# Designing a minibinder for a Dermacoccus STAS domain

An arginine-rich protein surface poses an awkward chemical problem. Its long, flexible side chains offer salt bridges, but water competes for every charge. At this site on a STAS domain-containing protein from Dermacoccus, arginines surround a largely helical patch of glycine, alanine, valine and leucine, so a binder has to accommodate both a charged rim and an oily center.

The target sequence: MAETTRRTHASRSETLATGARLVIDHPVPGREIIIDGPVSARTSDRVRTALHTALAGGDGDLVVHLANAQVWDAAGLGVIVGAHHRAERLGRRLVVADASPRLCRLLAGTRLDRVMNVSGACGYVPLARTA

The starting 94-residue binder: MPERYNLILHIDTEDGSYVEVVEVSEKEVEDPEKLARKAVKKARKKYPDFDSVIVVIPNEDGIKYMIVFDPDGEIVAAVPNEDGFDEAFEALLN

A model of the two together, with the target as the first chain:
């Protein structure tokens, strides 16, 4: 059994799924995509290919649901940012319709929420003011 | 002995996602934006049509910088910054 992508708090073999599986659904091909699971260096090619194929195969906004996406590293973040810029190159717009609380904090803390198109209804958490 | 650090570039393109690792000196990491701009300019020679580059840079306090570049090689995001949550540092690494 090969388990190079899934771990618990201790070393283990891949005898049980722990929720690390990546599932990508296309409720509206070319216009709406759902990414459920890890977005990281290990999954980046799958996520990139899915996003870019949807962008190439449709028109208008591409709505990306990230409520159950776990962005674990810079490579995973880079794929999402790259897809945003790819959309712009194609004259389309990539819209994050929802994001997990963790992803919302990541986007806000990096200020990528000022660059990307993030829906206000997606579970966005306001920045704490420090002034 | 001078310390050596690894600068990591995560490069996303139309046809693939790539990682470049550049060994840099402790002195170079003292100015992370300058270092990142140099690295991205060099990376464009190999990846002329990248959609994004994320540069991860160690600093002298063990906290990493992350700098995000757009297709034109311009910085669009950076952490740490003056306005973000400290939680942004948690998102740099797992």
């Amino acid at each position: 059994m090969a388990e190079t992508t899934r771990r618990t708090h201790a070393s283990r073999s891949e005898t049980l799924a722990t929720g690390a599986r990546l599932v990508i659904d296309h409720p509206v091909p070319g216009r709406e995509i759902i990414i459920d699971g890890p977005v990281s260096a290990r999954t980046s090619d799958r996520v990139r290919t899915a996003l870019h194929t949807a962008l190439a195969g449709g028109d208008g906004d591409l709505v990306v649901h990230l409520a159950n996406a776990q962005v674990w590293d810079a490579a995973g973040l880079g794929v999402i940012v790259g897809a945003h810029h790819r959309a712009e190159r194609l004259g389309r717009r990539l819209v994050v319709a929802d994001a997990s609380p963790r992803l919302c904090r990541l986007l806000a803390g990096t200020r990528l929420d000022r660059v990307m198109n993030v829906s206000g209804a997606c579970g966005y958490v306001p920045l704490a003011r420090t002034a | 002995m001078p310390e050596r650090y690894n600068l990591i570039l995560h490069i996303d393109t139309e046809d693939g996602s790539y990682v470049e690792v550049v060994e840099v000196s402790e002195k170079e990491v003292e100015d992370p934006e300058k270092l990142a701009r140099k690295a991205v300019k060099k990376a464009r020679k190999k990846y002329p049509d990248f959609d994004s580059v994320i540069v991860v840079i160690p600093n002298e306090d063990g906290i990493k910088y992350m700098i995000v570049f757009d297709p034109d090689g311009e910085i669009v995001a950076a952490v740490p910054n003056e306005d973000g949550f400290d939680e942004a540092f948690e998102a740099l690494l797992n």

At the start, the binder's β-sheet lay across that patch, with acidic residues reaching toward the arginines. Each mutant was made from the best binder so far, called the template, and compared with it. All structures and outcomes here were computed, so they are plausible predictions that no experiment has checked.

1. The first mutant combined E14→P and F85→Q. E14, in a loop, had a salt bridge to the target's R86 and a backbone hydrogen bond to its R48, while helical F85 had no steady contact. The result was a predicted gain, and this became the template. P14 rested on R86, Q85 grazed the target's G109, and the pose shifted. The binder lost polar links to R89, but its D12 gained a salt bridge and its T13 a backbone hydrogen bond, both with R48. The new seating may have mattered more than either side chain's own contacts.

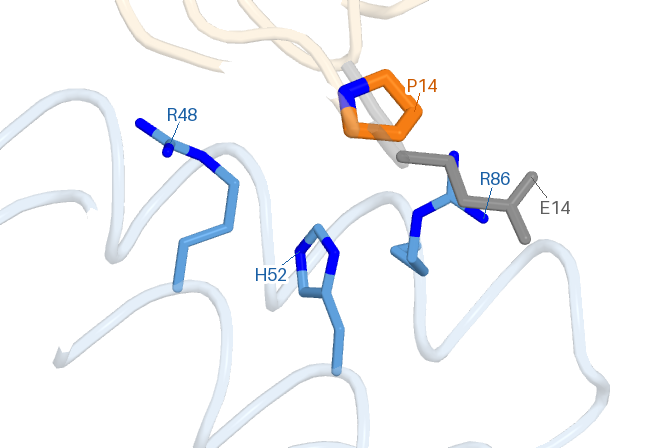
E14→P near target R48, H52 and R86, with the old side chain gray, the new one orange and target residues blue. Here and below, any dashes link polar atoms that lie close in one sampled model; the discussion ignores those that don't recur across predictions.

2. V53→A changed a strand residue with no steady contact, P71→A a loop residue lying against the target's H85, and N94→D the terminal residue, which hydrogen-bonded to the target's W72 backbone. Predicted binding was weaker. A71 only brushed H85, and D94 left W72 without forming a salt bridge to nearby R102. The binder's E87 also lost its salt bridge to the target's R105. Loosening at several edges may have added up.

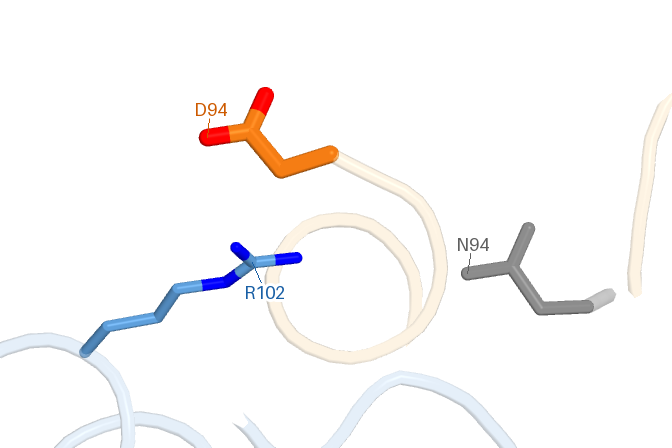
N94→D near target R102, with the old binder overlaid on the new pose.

3. V19→F, I54→T and M66→F all lay in the sheet. V19 skimmed the target's R6, I54 covered its L77 and G78, and M66 met its T110. The mutant scored far below the template, and no reliable complex emerged. A polar threonine over a nonpolar patch, or crowding by the aromatic rings, could have been responsible.

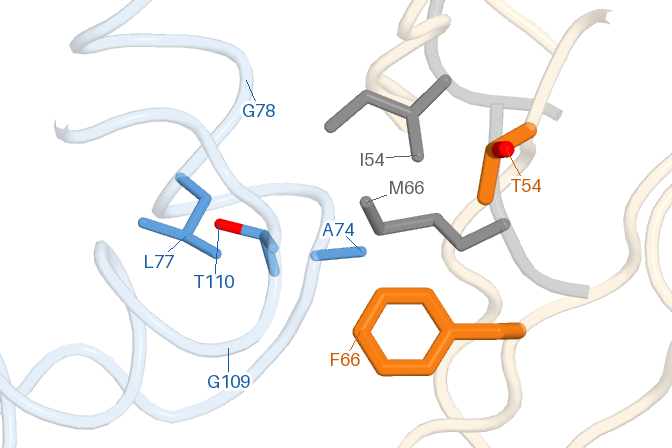
M66→F and I54→T with target A74, L77, G78, G109 and T110.

4. Y18→N replaced a strand residue in glancing contact with the target's R6. D51→T replaced one that sat against the target's G82 and formed a salt bridge with its R86. A large predicted loss followed, with no dependable binding pose. Threonine cannot supply D51's charge, although removing the tyrosine might also have unsettled the sheet.

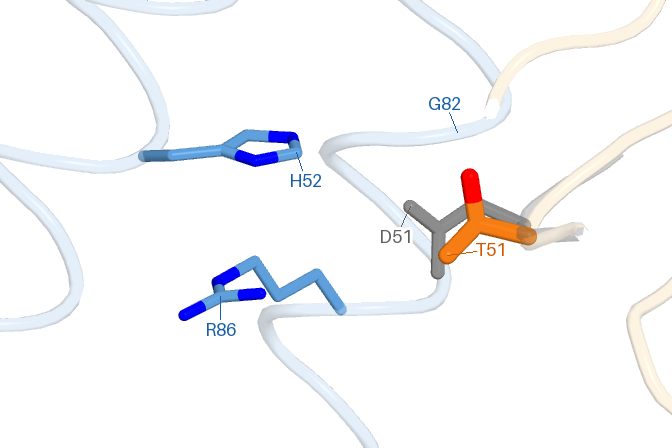
D51→T beside target H52, G82 and R86.

5. S52→Q was paired with D83→E. S52, on a strand, hydrogen-bonded to the backbone of the target's G78 and touched its V81, whereas loop residue D83 had no steady partner in the template. The pair was expected to reduce affinity sharply, and the binder could not be placed with confidence. Glutamine was probably too long for a spot so close to the target's helix.

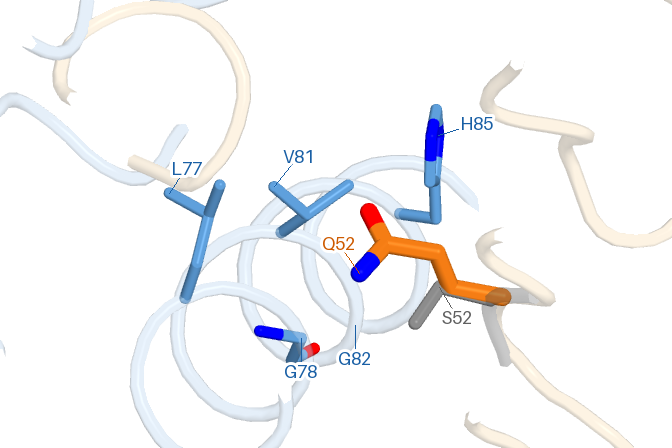
S52→Q overlaid on the earlier design's pose, with target L77, G78, V81, G82 and H85.

6. P80→S, A91→M and L93→E altered the binder's last strand, last helix and tail. P80 lightly touched the target's R111, A91 just reached its W72 and D73, and L93 had no steady contact. This mutant scored above the template and replaced it. M91 lay against the target's R102, R105 and L106, with a backbone hydrogen bond to R102, while S80 and E93 made little or no contact. Methionine's flexible chain plausibly suited the leucine and the hydrocarbon stems of the arginines, though its effect was not isolated.

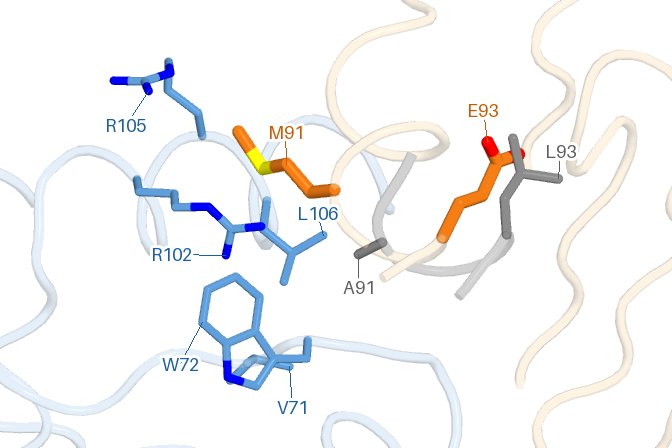
A91→M and L93→E with target V71, W72, R102, R105 and L106.

7. Next came V76→M, M91→W and N94→A. V76, on the last strand, touched the target's V115, M91 lay on its R102, R105 and L106, and N94 held its W72 through packing and a backbone hydrogen bond. The mutations were predicted to impair binding. M76 reached further, adding the target's V81, H85 and L112, but W91 lost R105 and the hydrogen bond to R102, and A94 let go of W72. Extra packing on the sheet apparently could not offset a looser C-terminal end.

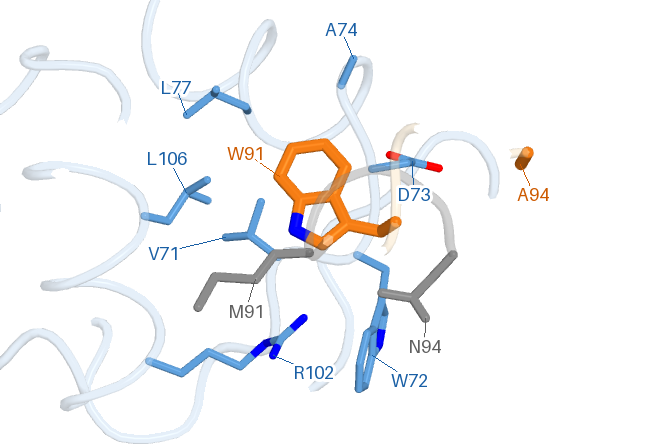
M91→W and N94→A with target V71, W72, D73, A74, L77, R102 and L106.

8. V56→G, M91→A and L92→I were tested together. V56, on a strand, grazed the target's A74. In the last helix, M91 leaned on the target's R102, R105 and L106, and L92 on its D73, L77 and L106. Predicted binding was much weaker. G56 made no steady contact, A91 moved to the target's D73 and A74, and I92 touched only A74. Both helix positions had left L106, suggesting that the helix had slipped, and glycine may also have weakened the strand.

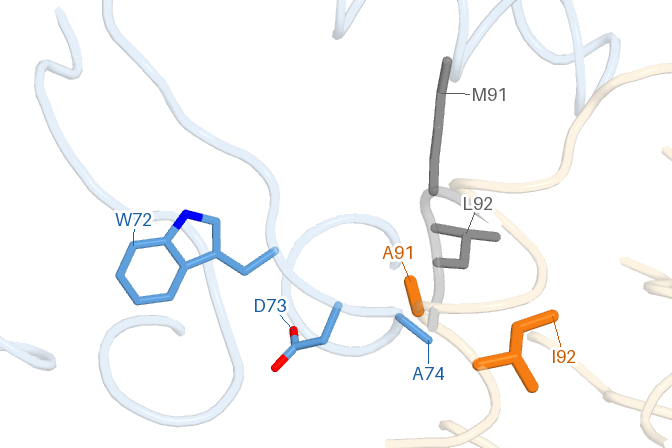
M91→A and L92→I near target W72, D73 and A74, with the old binder overlaid on the new pose.

9. S52→G removed the side chain that bonded to the target's G78 backbone and touched its V81, while V68→T added a hydroxyl to a strand residue facing its L112. The mutant scored about level with the template, which was kept. G52 had no steady contact, and T68, similar in shape to valine, stayed on L112. The serine's hydrogen bond thus looked dispensable. Together with mutant 5, this suggested that position 52 mainly needed to be small.

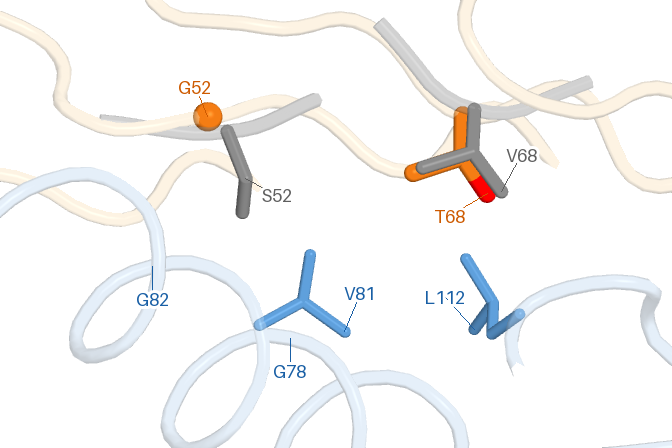
V68→T and S52→G with target G78, V81, G82 and L112.

10. This mutant carried D15→P, I54→L and L92→Q. Loop residue D15 brushed the target's R48, I54 covered its L77 and G78, and L92 nestled against its D73, L77 and L106. The predicted loss was severe, leaving no trustworthy pose. A polar glutamine between the target's leucines was one likely cost, but a second proline beside the binder's P14, or altered branching at 54, could have contributed.

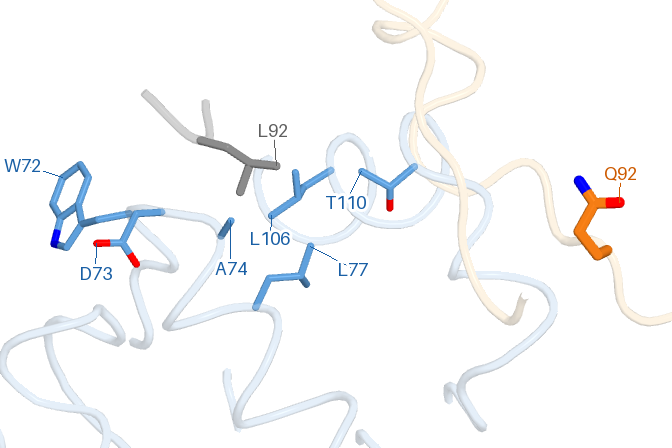
L92→Q overlaid on the earlier design's pose, with target W72, D73, A74, L77, L106 and T110.

11. M1→P changed the N-terminus, which had no steady contact. It came with I54→V, over the target's L77 and G78, and M66→L, against its L77 and T110. The set was expected to enhance affinity and became the new template. P1 stayed clear, V54 only skimmed the target's A74 and G78, and L66 kept T110 alone. These reduced contacts did not explain the gain, though shorter nonpolar side chains may have let the sheet sit more comfortably.

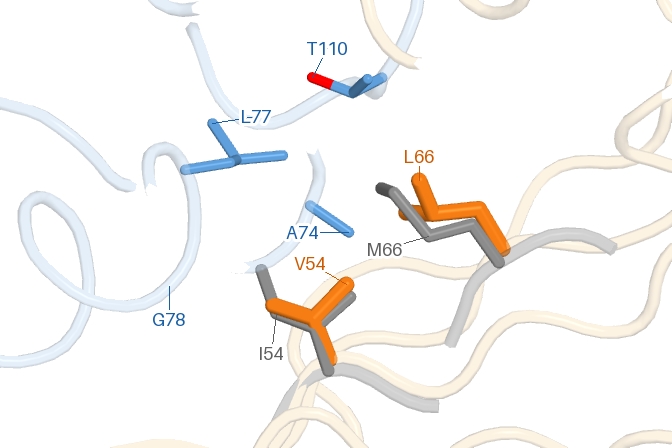
I54→V and M66→L with target A74, L77, G78 and T110.

12. S17→H replaced a strand residue that hydrogen-bonded to the target's R48, and R44→K a helix residue with no steady contact. Predicted binding was essentially unchanged, so neither was kept. H17 settled on the target's A75, which the binder's H10 relinquished, and K44 remained out of contact. The hydrogen bond from S17 appeared to be optional.

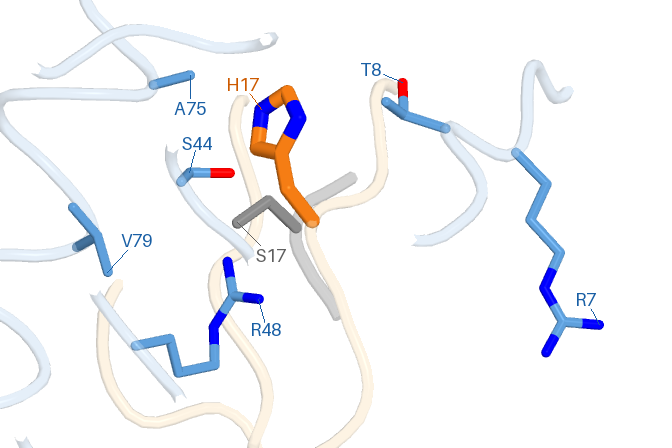
S17→H with target R7, T8, S44, R48, A75 and V79.

13. D49→F, L66→R and V79→I came next. Loop residue D49 was just within reach of the target's R89, while on the sheet L66 touched its T110 and V79 both T110 and R111. The combination was predicted to impair binding greatly and gave no convincing pose. Arginine at 66 would have pushed a charge into a largely nonpolar area of an already positive surface, although the other mutations could have shared the blame.

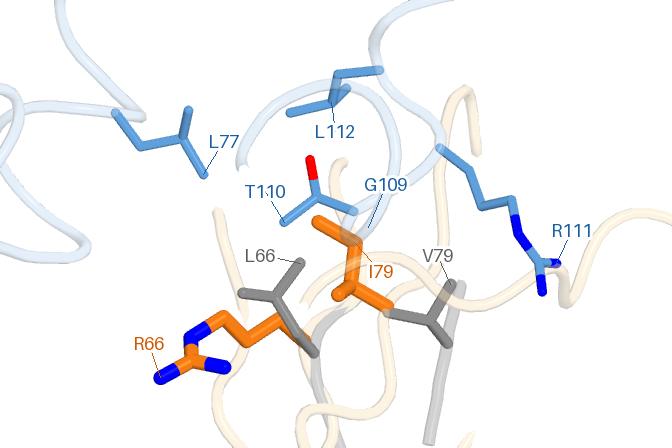
V79→I and L66→R overlaid on the earlier design's pose, with target L77, G109, T110, R111 and L112.

14. L66→R, again replacing the leucine on the target's T110, was combined with D15→R and D49→K, at loop positions grazing the target's R48 and R89 respectively. The mutant fell far below the template in predicted affinity. R15 still brushed R48, K49 had no steady partner, and R66 left T110, only skimming A74. Despite new backbone hydrogen bonds at the rim, the binder's V68 and V76 lost the target's L112 and V115. Added positive charge facing the arginines probably helped displace the sheet.

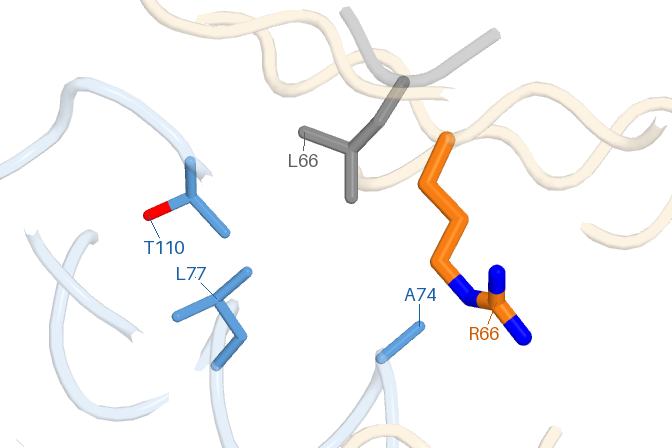
L66→R with target A74, L77 and T110.

15. D12→W, F50→Q and D51→W changed two strand aspartates and a loop residue. D12 had a salt bridge to the target's R48 and lay over its G78 and V79. F50 hardly reached the target's R89, and D51 sat on its G82, bridging to R86 and R89. The outcome was a large predicted loss with no credible complex. The tryptophans removed both charges and were probably too bulky to lie against the helix.

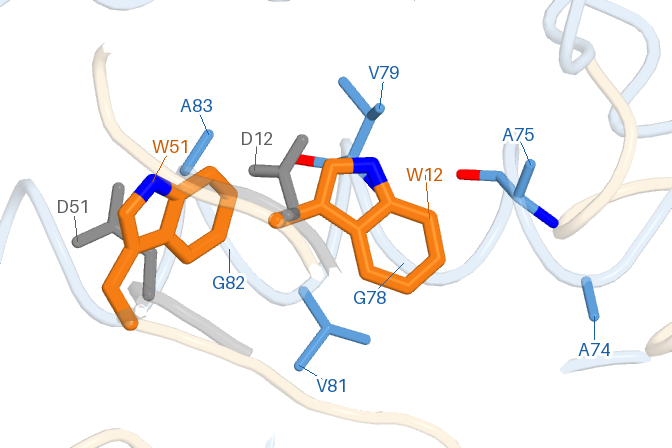
D12→W and D51→W overlaid on the earlier design's pose, with target A74, A75, G78, V79, V81, G82 and A83.

16. K64→Q and E74→K affected residues without steady contacts, while A77→S changed a strand residue touching the target's R111 and L112. No appreciable change in affinity was predicted, and the template stood. Q64 and K74 stayed clear of the target. S77 kept L112 and hydrogen-bonded to the target's T110 backbone, but the binder's L66 lost T110, perhaps an even trade.

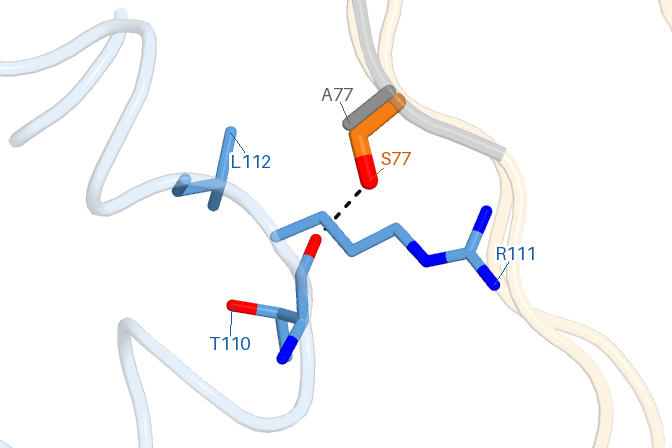
A77→S with target T110, R111 and L112.

17. E87→A and M91→A shortened side chains on the last helix. E87 formed a salt bridge with the target's R105, and M91 lay across its R102, R105 and L106. Predicted binding was weaker. Both alanines made only glancing contacts, and the binder's Q85 and A88 came away from the target's G109 and L106 respectively. The long side chains had probably held this helix in place together.

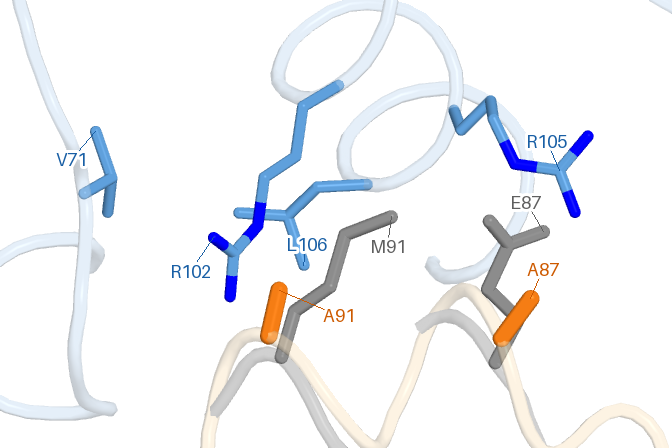
M91→A and E87→A with target V71, R102, R105 and L106.

The best design was mutant 11, which carried M1→P, E14→P, I54→V, M66→L, P80→S, F85→Q, A91→M and L93→E. Its modelled interface was confident, and its predicted binding was far stronger than that of the starting binder.

The final sequence: PPERYNLILHIDTPDGSYVEVVEVSEKEVEDPEKLARKAVKKARKKYPDFDSVVVVIPNEDGIKYLIVFDPDGEIVAAVSNEDGQDEAFEMLEN

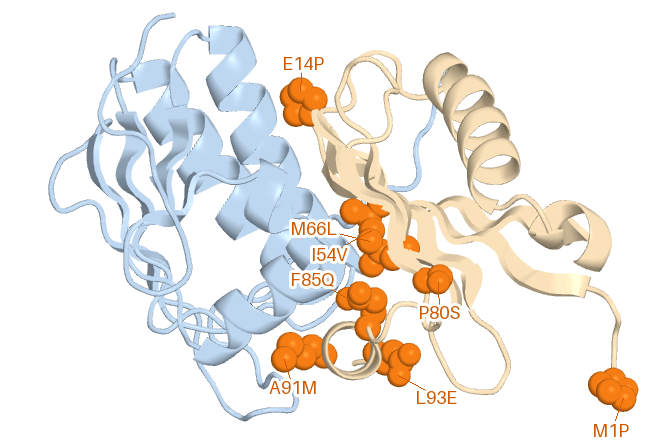
The final complex, with the target pale blue, the binder pale orange and side chains that differ from the start as orange spheres.

Because mutations came in groups, the lessons for single positions remain inferences. At the rim, the predictions favored acidic binder residues: D12 for the target's R48, D51 for its R86 and R89, and E87 for its R105. Across the sheet they favored modest side chains, with serine or glycine at 52, valine at 54 and leucine at 66 facing the target's G78, V81 and T110, and alanine or serine at 77 against its L112. On the last helix they favored a flexible, nonpolar M91 on the target's R102, R105 and L106, and L92 against its L77 and L106, followed by N94 holding the target's W72.

The predictions argued against bulk over the target's glycines, polar replacements at binder positions 54 and 92, an aromatic ring or arginine at 66, and shortening or enlarging M91. Above all, they favored keeping added positive charge away from the target's arginines and fitting its nonpolar center closely without crowding it.